A tryptophan, the only one in the target's sequence, sat on a strand at the binding site, among aliphatic and acidic side chains. The target was the 23S rRNA accumulation protein YceD from Gammaproteobacteria, and the binder was an 84-residue helical minibinder. All structures and binding outcomes here came from computation, not measurement.

Target sequence: MKQLPEKVALDKAINGQRLYQGQIELCQMTRLVDMLADCEGVVEFSIQFERADRIPGKAQVKVKTNLPLICTISRKRYLMPVDIDSSIGFINDLAYEELLDVGMEASWFEDGYVNLPEIIEDELILIVPDVPFDETVTDGDDSDQQDDNDLPAQKENPFSVLESLKQDLK

Starting binder: GKVFEFFLIYLLRLQNRFSEFNKHDEKNGGDPKEYEKFERFLEFFLKKFKKIKKNPDKDEKKAEKELERLLRLIAKFFIRFIRR

A model of the two together, with the target as the first chain:
């Protein structure tokens, strides 16, 4: 399948300097869609495998899409544009992590294979904000008065959790 | 300071989510190998964080990028448990 195979031998992809590119429907990203308002749309992707000197391999990964989200303030559906262009180093041993170039991301792989849909979906899931906000909502701000119930950051108060970690770090 | 506290907060959010998921997964015979891998990555992060905290004169921007990269690696590993 030319679009996005789930099991690619990393050695072969690196040696062939393979390029995978195309489109995939957002609805096919079953882990991601539970975080979205709906799954309408397509994801454009490009994965260019490249040789790497001191790590098992690397790729340039590009992802373009619009994620349908619900604005926490306006309660309306909006599209969040996504334009990812990441250099990814593939590692299967934490000793390699220190050998990654500055600015390179890490992607863990097992048994010599990589899962390309998983790589794309992971990048998208990480970019979804905890508190979606449509930046085009005017400062006219009809939602200022109803923020009490939609403050998820208060439920994960960093001070209470940070206190237990500070004790462990002594 | 403040940068390292932000990374700790993010890591704690991931750890809390993973701990909650693992409790449910254990009741259904979940895979302990995935939890062990998460703990190994977390331990590696904390070891690097402690080393950087001891030597604050080092290049702080490089250290920030390395810790951020590790957090994203841990998050990518963790994502498969958030969405079943």
């Amino acid at each position: 399948m030319k679009q996005l195979p789930e099991k690619v031998a990393l050695d072969k992809a690196i040696n062939g300097q393979r390029l995978y590119q195309g489109q995939i429907e957002l609805c096919q990203m079953t882990r991601l869609v539970d975080m979205l308002a709906d799954c309408e749309g397509v994801v454009e992707f490009s994965i260019q495998f490249e040789r790497a000197d001191r790590i098992p391999g690397k790729a340039q990964v590009k992802v373009k899409t619009n994620l349908p989200l619900i604005c926490t303030i306006s309660r309306k559906r909006y599209l969040m544009p996504v334009d990812i262009d990441s250099s990814i180093g593939f590692i299967n041993d934490l000793a390699y992590e220190e050998l990654l170039d500055v600015g390179m991301e890490a992607s863990w792989f097992e048994d010599g294979y990589v899962n390309l849909p998983e790589i794309i979906e992971d990048e998208l899931i990480l970019i979804v904000p905890d508190v979606p906000f449509d930046e085009t909502v005017t400062d006219g701000d009809d939602s200022d008065q109803q923020d009490d119930n939609d403050l998820p950051a208060q439920k994960e108060n960093p001070f209470s959790v940070l206190e237990s970690l500070k004790q462990d770090l002594k | 300071g403040k940068v390292f506290e932000f990374f700790l907060i993010y890591l704690l959010r991931l750890q809390n989510r993973f701990s909650e998921f693992n409790k449910h997964d254990e009741k259904n015979g979940g895979d302990p190998k995935e939890y062990e891998k998460f703990e190994r990555f977390l331990e590696f992060f904390l070891k690097k964080f402690k080393k950087i905290k001891k030597n604050p004169d080092k290049d702080e921007k490089k250290a920030e990028k390395e810790l951020e990269r590790l957090l994203r690696l841990i998050a990518k590993f963790f994502i498969r448990f958030i969405r079943r």

On binder helix 2, F41 lay against target L94 and W108, with F44 also on L94. On helix 3, R69, R72, K76 and R80 formed salt bridges with target E97, E105, E123 and E118, respectively. Each design was made from, and compared with, the best one so far, called the template.

## Design 1

R69Q+L73F+R83L was predicted to be harmless, and the template stayed unchanged. On helix 3, Q69 kept a hydrogen bond to the target M104 backbone but lost arginine's other backbone bonds and its salt bridge to E97. F73 reached beyond target A106 to L94 and W108, while L83 lost target M35. Added hydrophobic contact may have offset the polar losses.

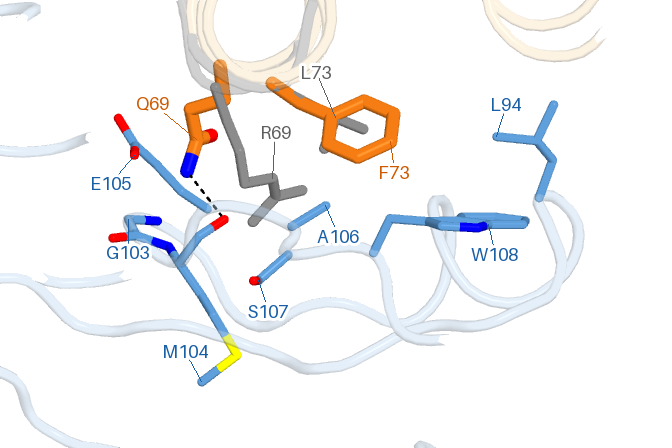
R69Q and L73F near target L94, M104, A106 and W108, with old side chains gray, new ones orange and target residues blue. Here and below, any dashes link polar atoms that lie close in one sampled model; the text follows the consensus of the predictions, so the two can differ.

## Design 2

L12V+R83V scored about level with the template and was not kept. Position 12, on helix 1, had no lasting target contact either way. V83 retained target R31 but gave up M35, suggesting that a long, charged side chain was dispensable there.

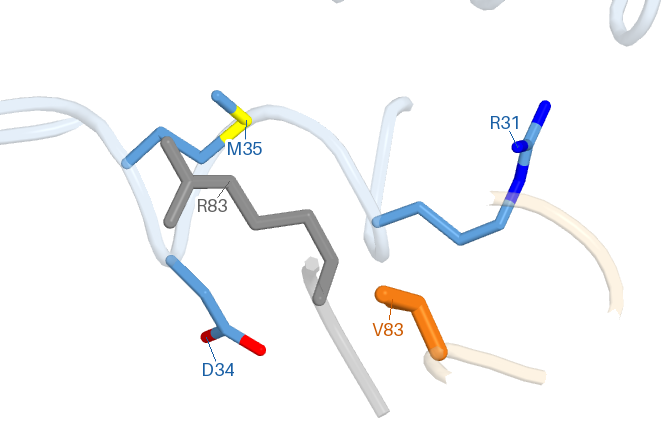
R83V with target R31, D34 and M35.

## Design 3

The predicted effect of L12I+R72H+K76E was strongly negative, and no reliable complex emerged. In the template, R72 paired with target E105, while K76 paired with target E123 and hydrogen-bonded to the A106 backbone. Glutamate at 76 could not donate that bond and was probably repelled by the acidic surface.

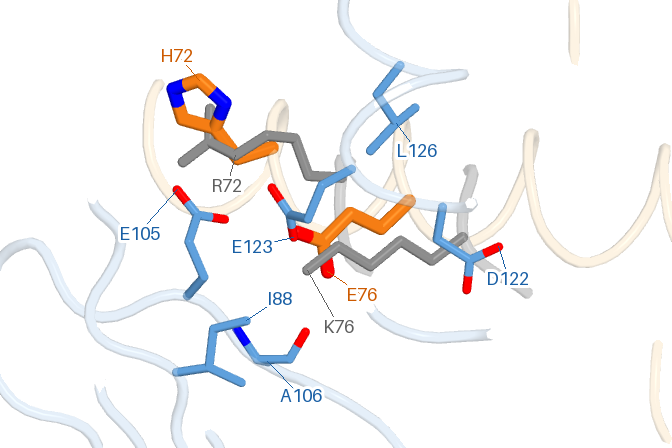
K76E and R72H laid onto the template's pose, near target E105, A106, D122 and E123.

## Design 4

R40E+L70V was expected to enhance affinity and became the template. On helix 2, E40 rested against target L94, which arginine had only grazed; on helix 3, V70 kept leucine's contact with target E97. The binder shifted, with R80 gaining a hydrogen bond to the target W108 backbone and R83 leaving target M35. The gain may reflect this reseating, though neither mutation was tested alone.

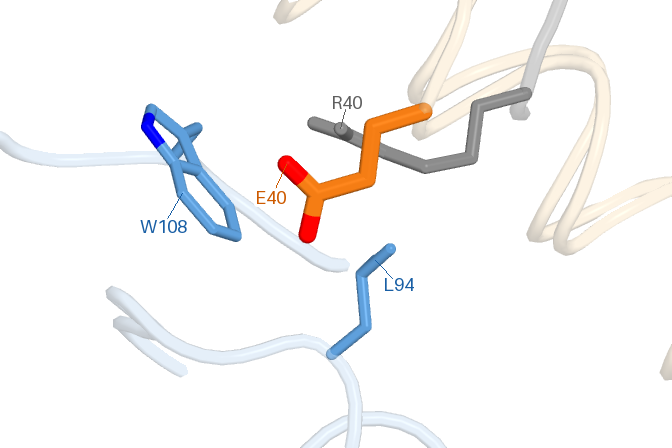
R40E beside target L94 and W108.

## Design 5

The calculation heavily disfavored F44D+E66W+E68A+R69Y and could not place the binder with confidence. F44 had covered target L94 and E97, a poor setting for aspartate, and R69 had bonded to the target backbone at E97, D101 and M104. These losses seem likelier causes than positions 66 and 68, which had made little or no contact.

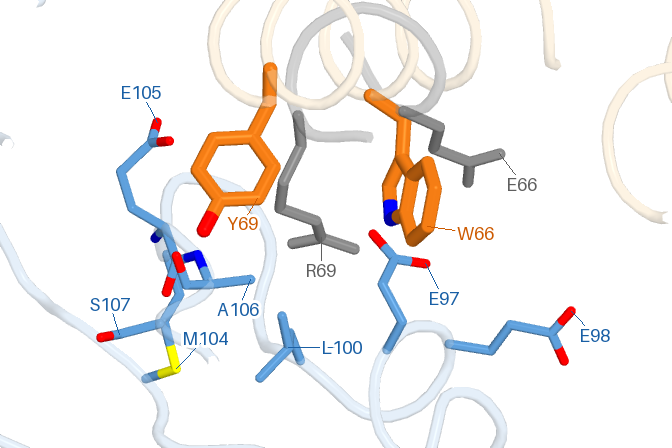
R69Y and E66W overlaid on the template's pose, near target E97, L100 and M104.

## Design 6

R17K+R72Q+F78K scored far below the template, with no dependable pose. Only R72 had steadily contacted the target, and glutamine could not reproduce its salt bridge to E105. Replacing hydrophobic F78 with lysine might also have disturbed the binder's fold.

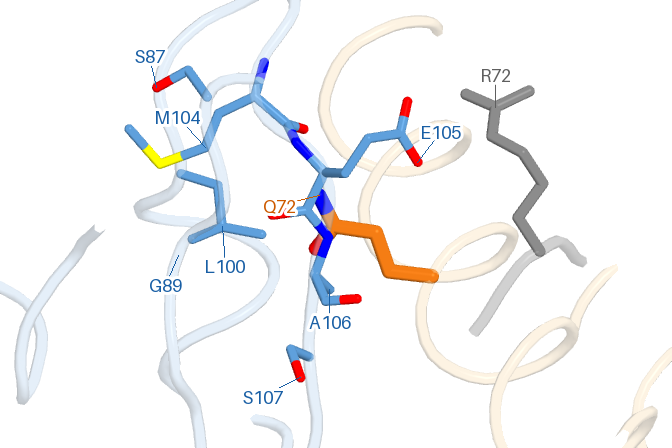
R72Q laid onto the template's pose, near target M104, E105 and A106.

## Design 7

R69W+A75W+K76Y+I82F was predicted to be very harmful, and the binding mode was unresolved. R69 and K76 had each supplied a salt bridge and hydrogen bonding to the target backbone, whereas A75 and I82 had lacked steady contacts. The aromatic replacements removed both charges and may have crowded helix 3.

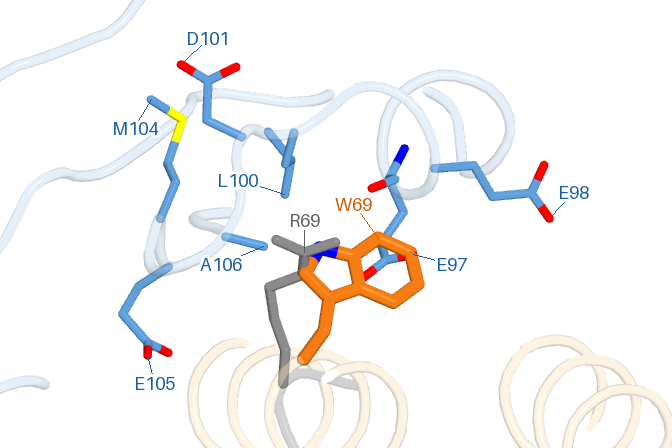
R69W superimposed on the template's pose, near target E97, D101 and M104.

## Design 8

A large drop in affinity was expected for F7R+R69N+R72M+A75M, which gave no trustworthy pose. F7 and A75 had no regular target partners, but R69 and R72 had paired with target E97 and E105. Since design 1 tolerated a neutral residue at 69, losing R72, or both charges together, was a more plausible cause than losing R69 alone.

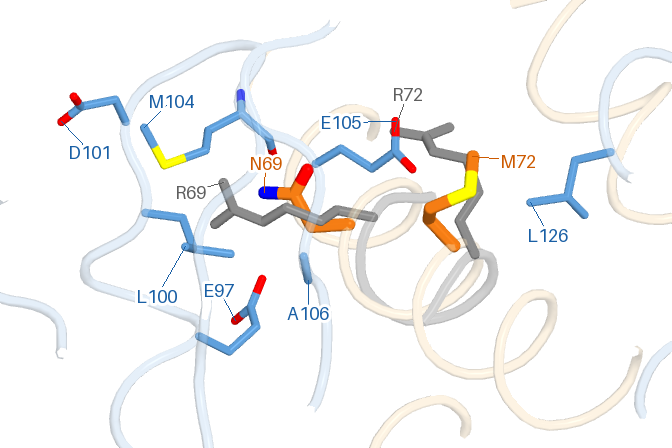
R69N and R72M with target E97, D101, M104 and E105.

## Design 9

F41I+K48E+E66Q+A75D was strongly disfavored by the calculation, and its placement was uncertain. It removed the ring that had met target L94 and W108, and reversed the charge that had paired K48 with target E97. Either could have undermined helix 2, although effects from positions 66 and 75 were not excluded.

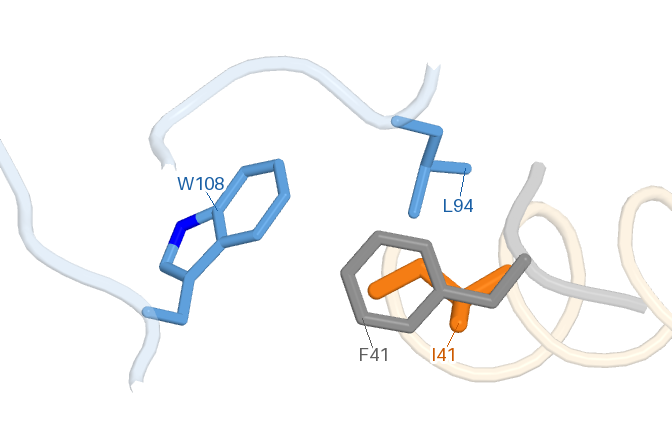
F41I next to target L94 and W108.

## Design 10

For F7R+F44D, the predicted effect was large and negative. In a shifted pose, R7 gained contact with target P158, but D44 merely brushed target L94, where phenylalanine had covered both L94 and E97. As in design 5, a carboxylate probably suited this hydrophobic and acidic patch poorly, though F7R may have contributed.

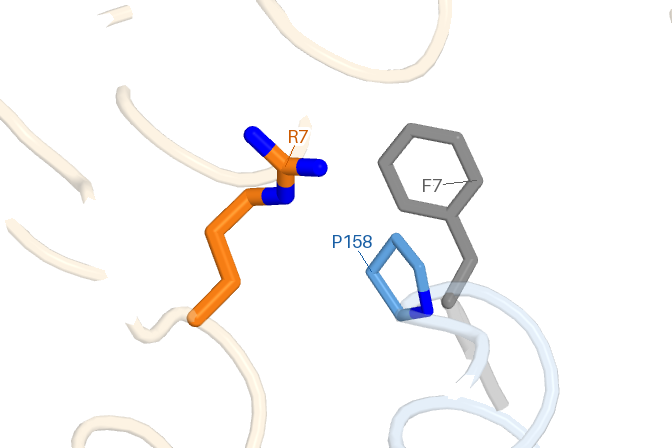
F7R near target P158, with the old binder laid onto the new pose.

## Design 11

F41I+V70A+R72I+I82V was expected to reduce affinity. I41 kept target L94 but missed W108, A70 no longer reached target E97, and I72 touched target E105 without a salt bridge. Position 82 remained out of steady contact. Binder K76 picked up target E105 as the pose moved, apparently too little to compensate.

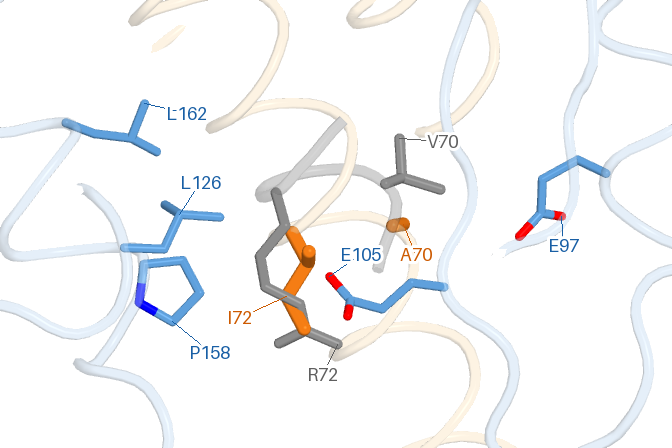
R72I and V70A with target E97, E105 and L126.

## Design 12

Y10Q+N16E+R17I was predicted to be helpful and was carried forward. None of these helix 1 positions had steadily touched the target. Now Q10 met target F159, E16 formed a salt bridge with target K166, and I17 lay against target L162 and K166. The pose shifted, pairing binder R13 with target E163 and bringing binder I79 onto target V161 and L165. Engaging the target's C-terminal helix probably explained the gain.

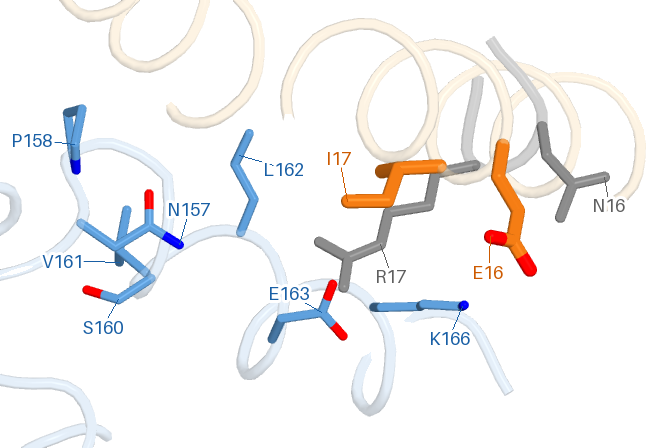
R17I and N16E near target L162, E163 and K166.

## Design 13

K76H+I79Q scored far below the new template. H76 still touched target D122 but lost the E123 salt bridge, the A106 backbone bond and the L126 contact, presumably because histidine is shorter and mostly neutral. Q79 kept isoleucine's neighbors, target I125, V161 and L165, but put a polar amide among them, which may have added to the cost.

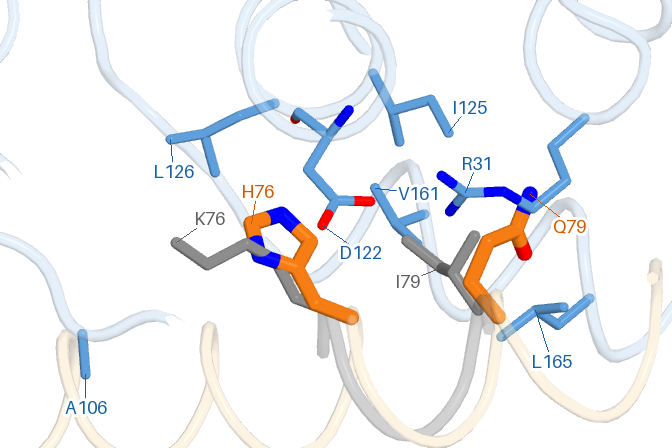
I79Q and K76H with target A106, D122, I125, V161 and L165.

## Design 14

The calculation disfavored K37N+F41L. K37 had leaned on target W108 in the template, whereas N37 only skimmed target E110. L41, like isoleucine earlier, held target L94 but not W108. Uncovering the tryptophan was a likely cause, though binder R13 and R83 also lost polar contacts.

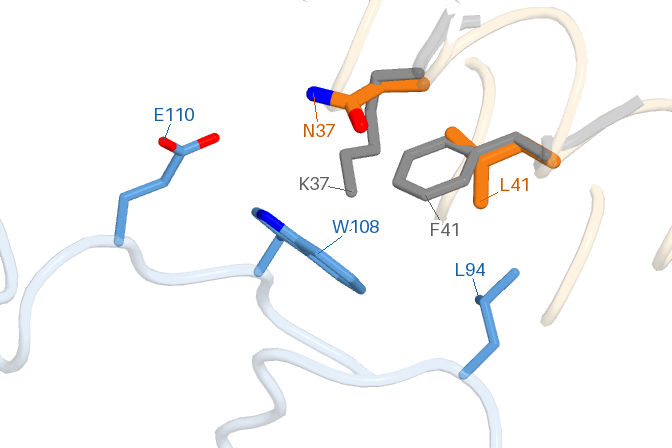
F41L and K37N beside target L94, W108 and E110.

## Design 15

F6M+L14Y+Q15R+F77Q was expected to enhance affinity greatly and became the template. On helix 1, Y14 spanned target F159 and L162, where leucine had reached only F159. Binder F18 also gained target L162, and binder I17 gained target E163. M6 and R15 had no steady contacts, and Q77 stayed against target W108. Broader packing on the C-terminal helix may have outweighed losses such as the salt bridge from E16 to target K166, but no mutation could be credited individually.

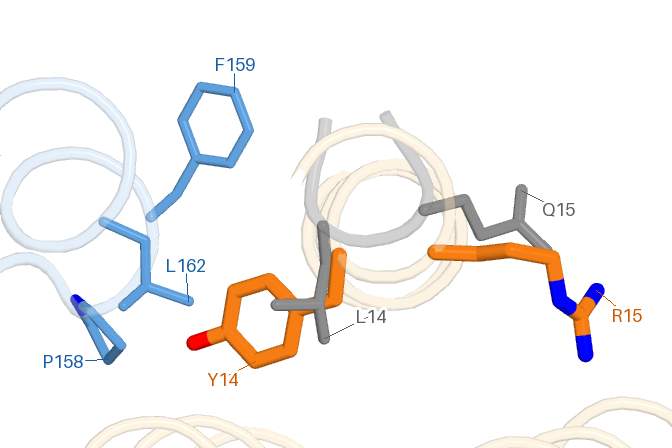
L14Y and Q15R with target P158, F159 and L162.

## Design 16

D57N+L71I+L73F had a strongly negative predicted effect. Loop residue 57 stayed clear of the target, I71 gained target P158 and F159, and F73 traded target S107 for I91, L94 and W108 while keeping A106. Binder I17 and F18 lost their newly gained contacts. Helix 1 may have been loosened, but the contacts did not fully explain so large a drop, and L73F had been tolerated in design 1.

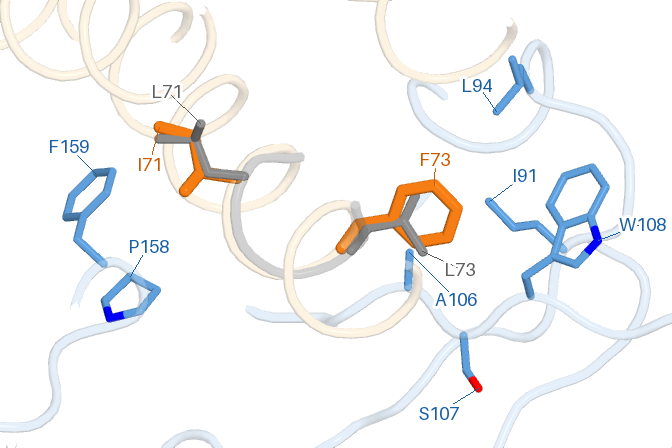
L73F and L71I near target I91, L94, W108, P158 and F159.

## What the predictions favor

Design 15 was the best overall and scored far above the start, carrying R40E+L70V, Y10Q+N16E+R17I and F6M+L14Y+Q15R+F77Q.

Final binder: GKVFEMFLIQLLRYREIFSEFNKHDEKNGGDPKEYEKFEEFLEFFLKKFKKIKKNPDKDEKKAEKELERVLRLIAKQFIRFIRR

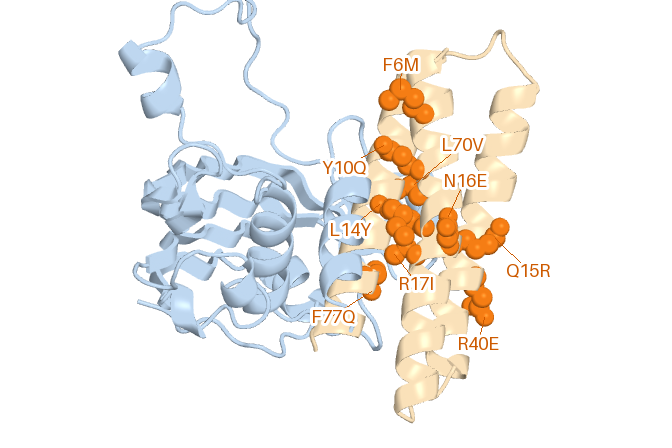
The final complex, with the target pale blue, the binder pale orange and side chains that differ from the start as orange spheres.

The predictions favored a binder that used all three helices, although grouped mutations left individual roles a matter of inference. On helix 3, they favored long, positive side chains facing the target's acids, especially R72 at target E105 and K76 at target E123 and the A106 backbone, along with hydrophobic I79. On helix 2, they favored aromatic F41 over target L94 and W108, F44 on target L94, and K48 beside target E97. On helix 1, they favored broad aromatic or aliphatic side chains, such as Y14, I17 and F18, around target F159 and L162.

Binder position 83 tolerated aliphatic replacements, and 69 accepted glutamine in one combination. The changes to avoid, judging by the predictions, were acids at binder positions 44, 48 or 76, loss of charge at 72 or 76, an aliphatic residue at 41, and a polar one at 79.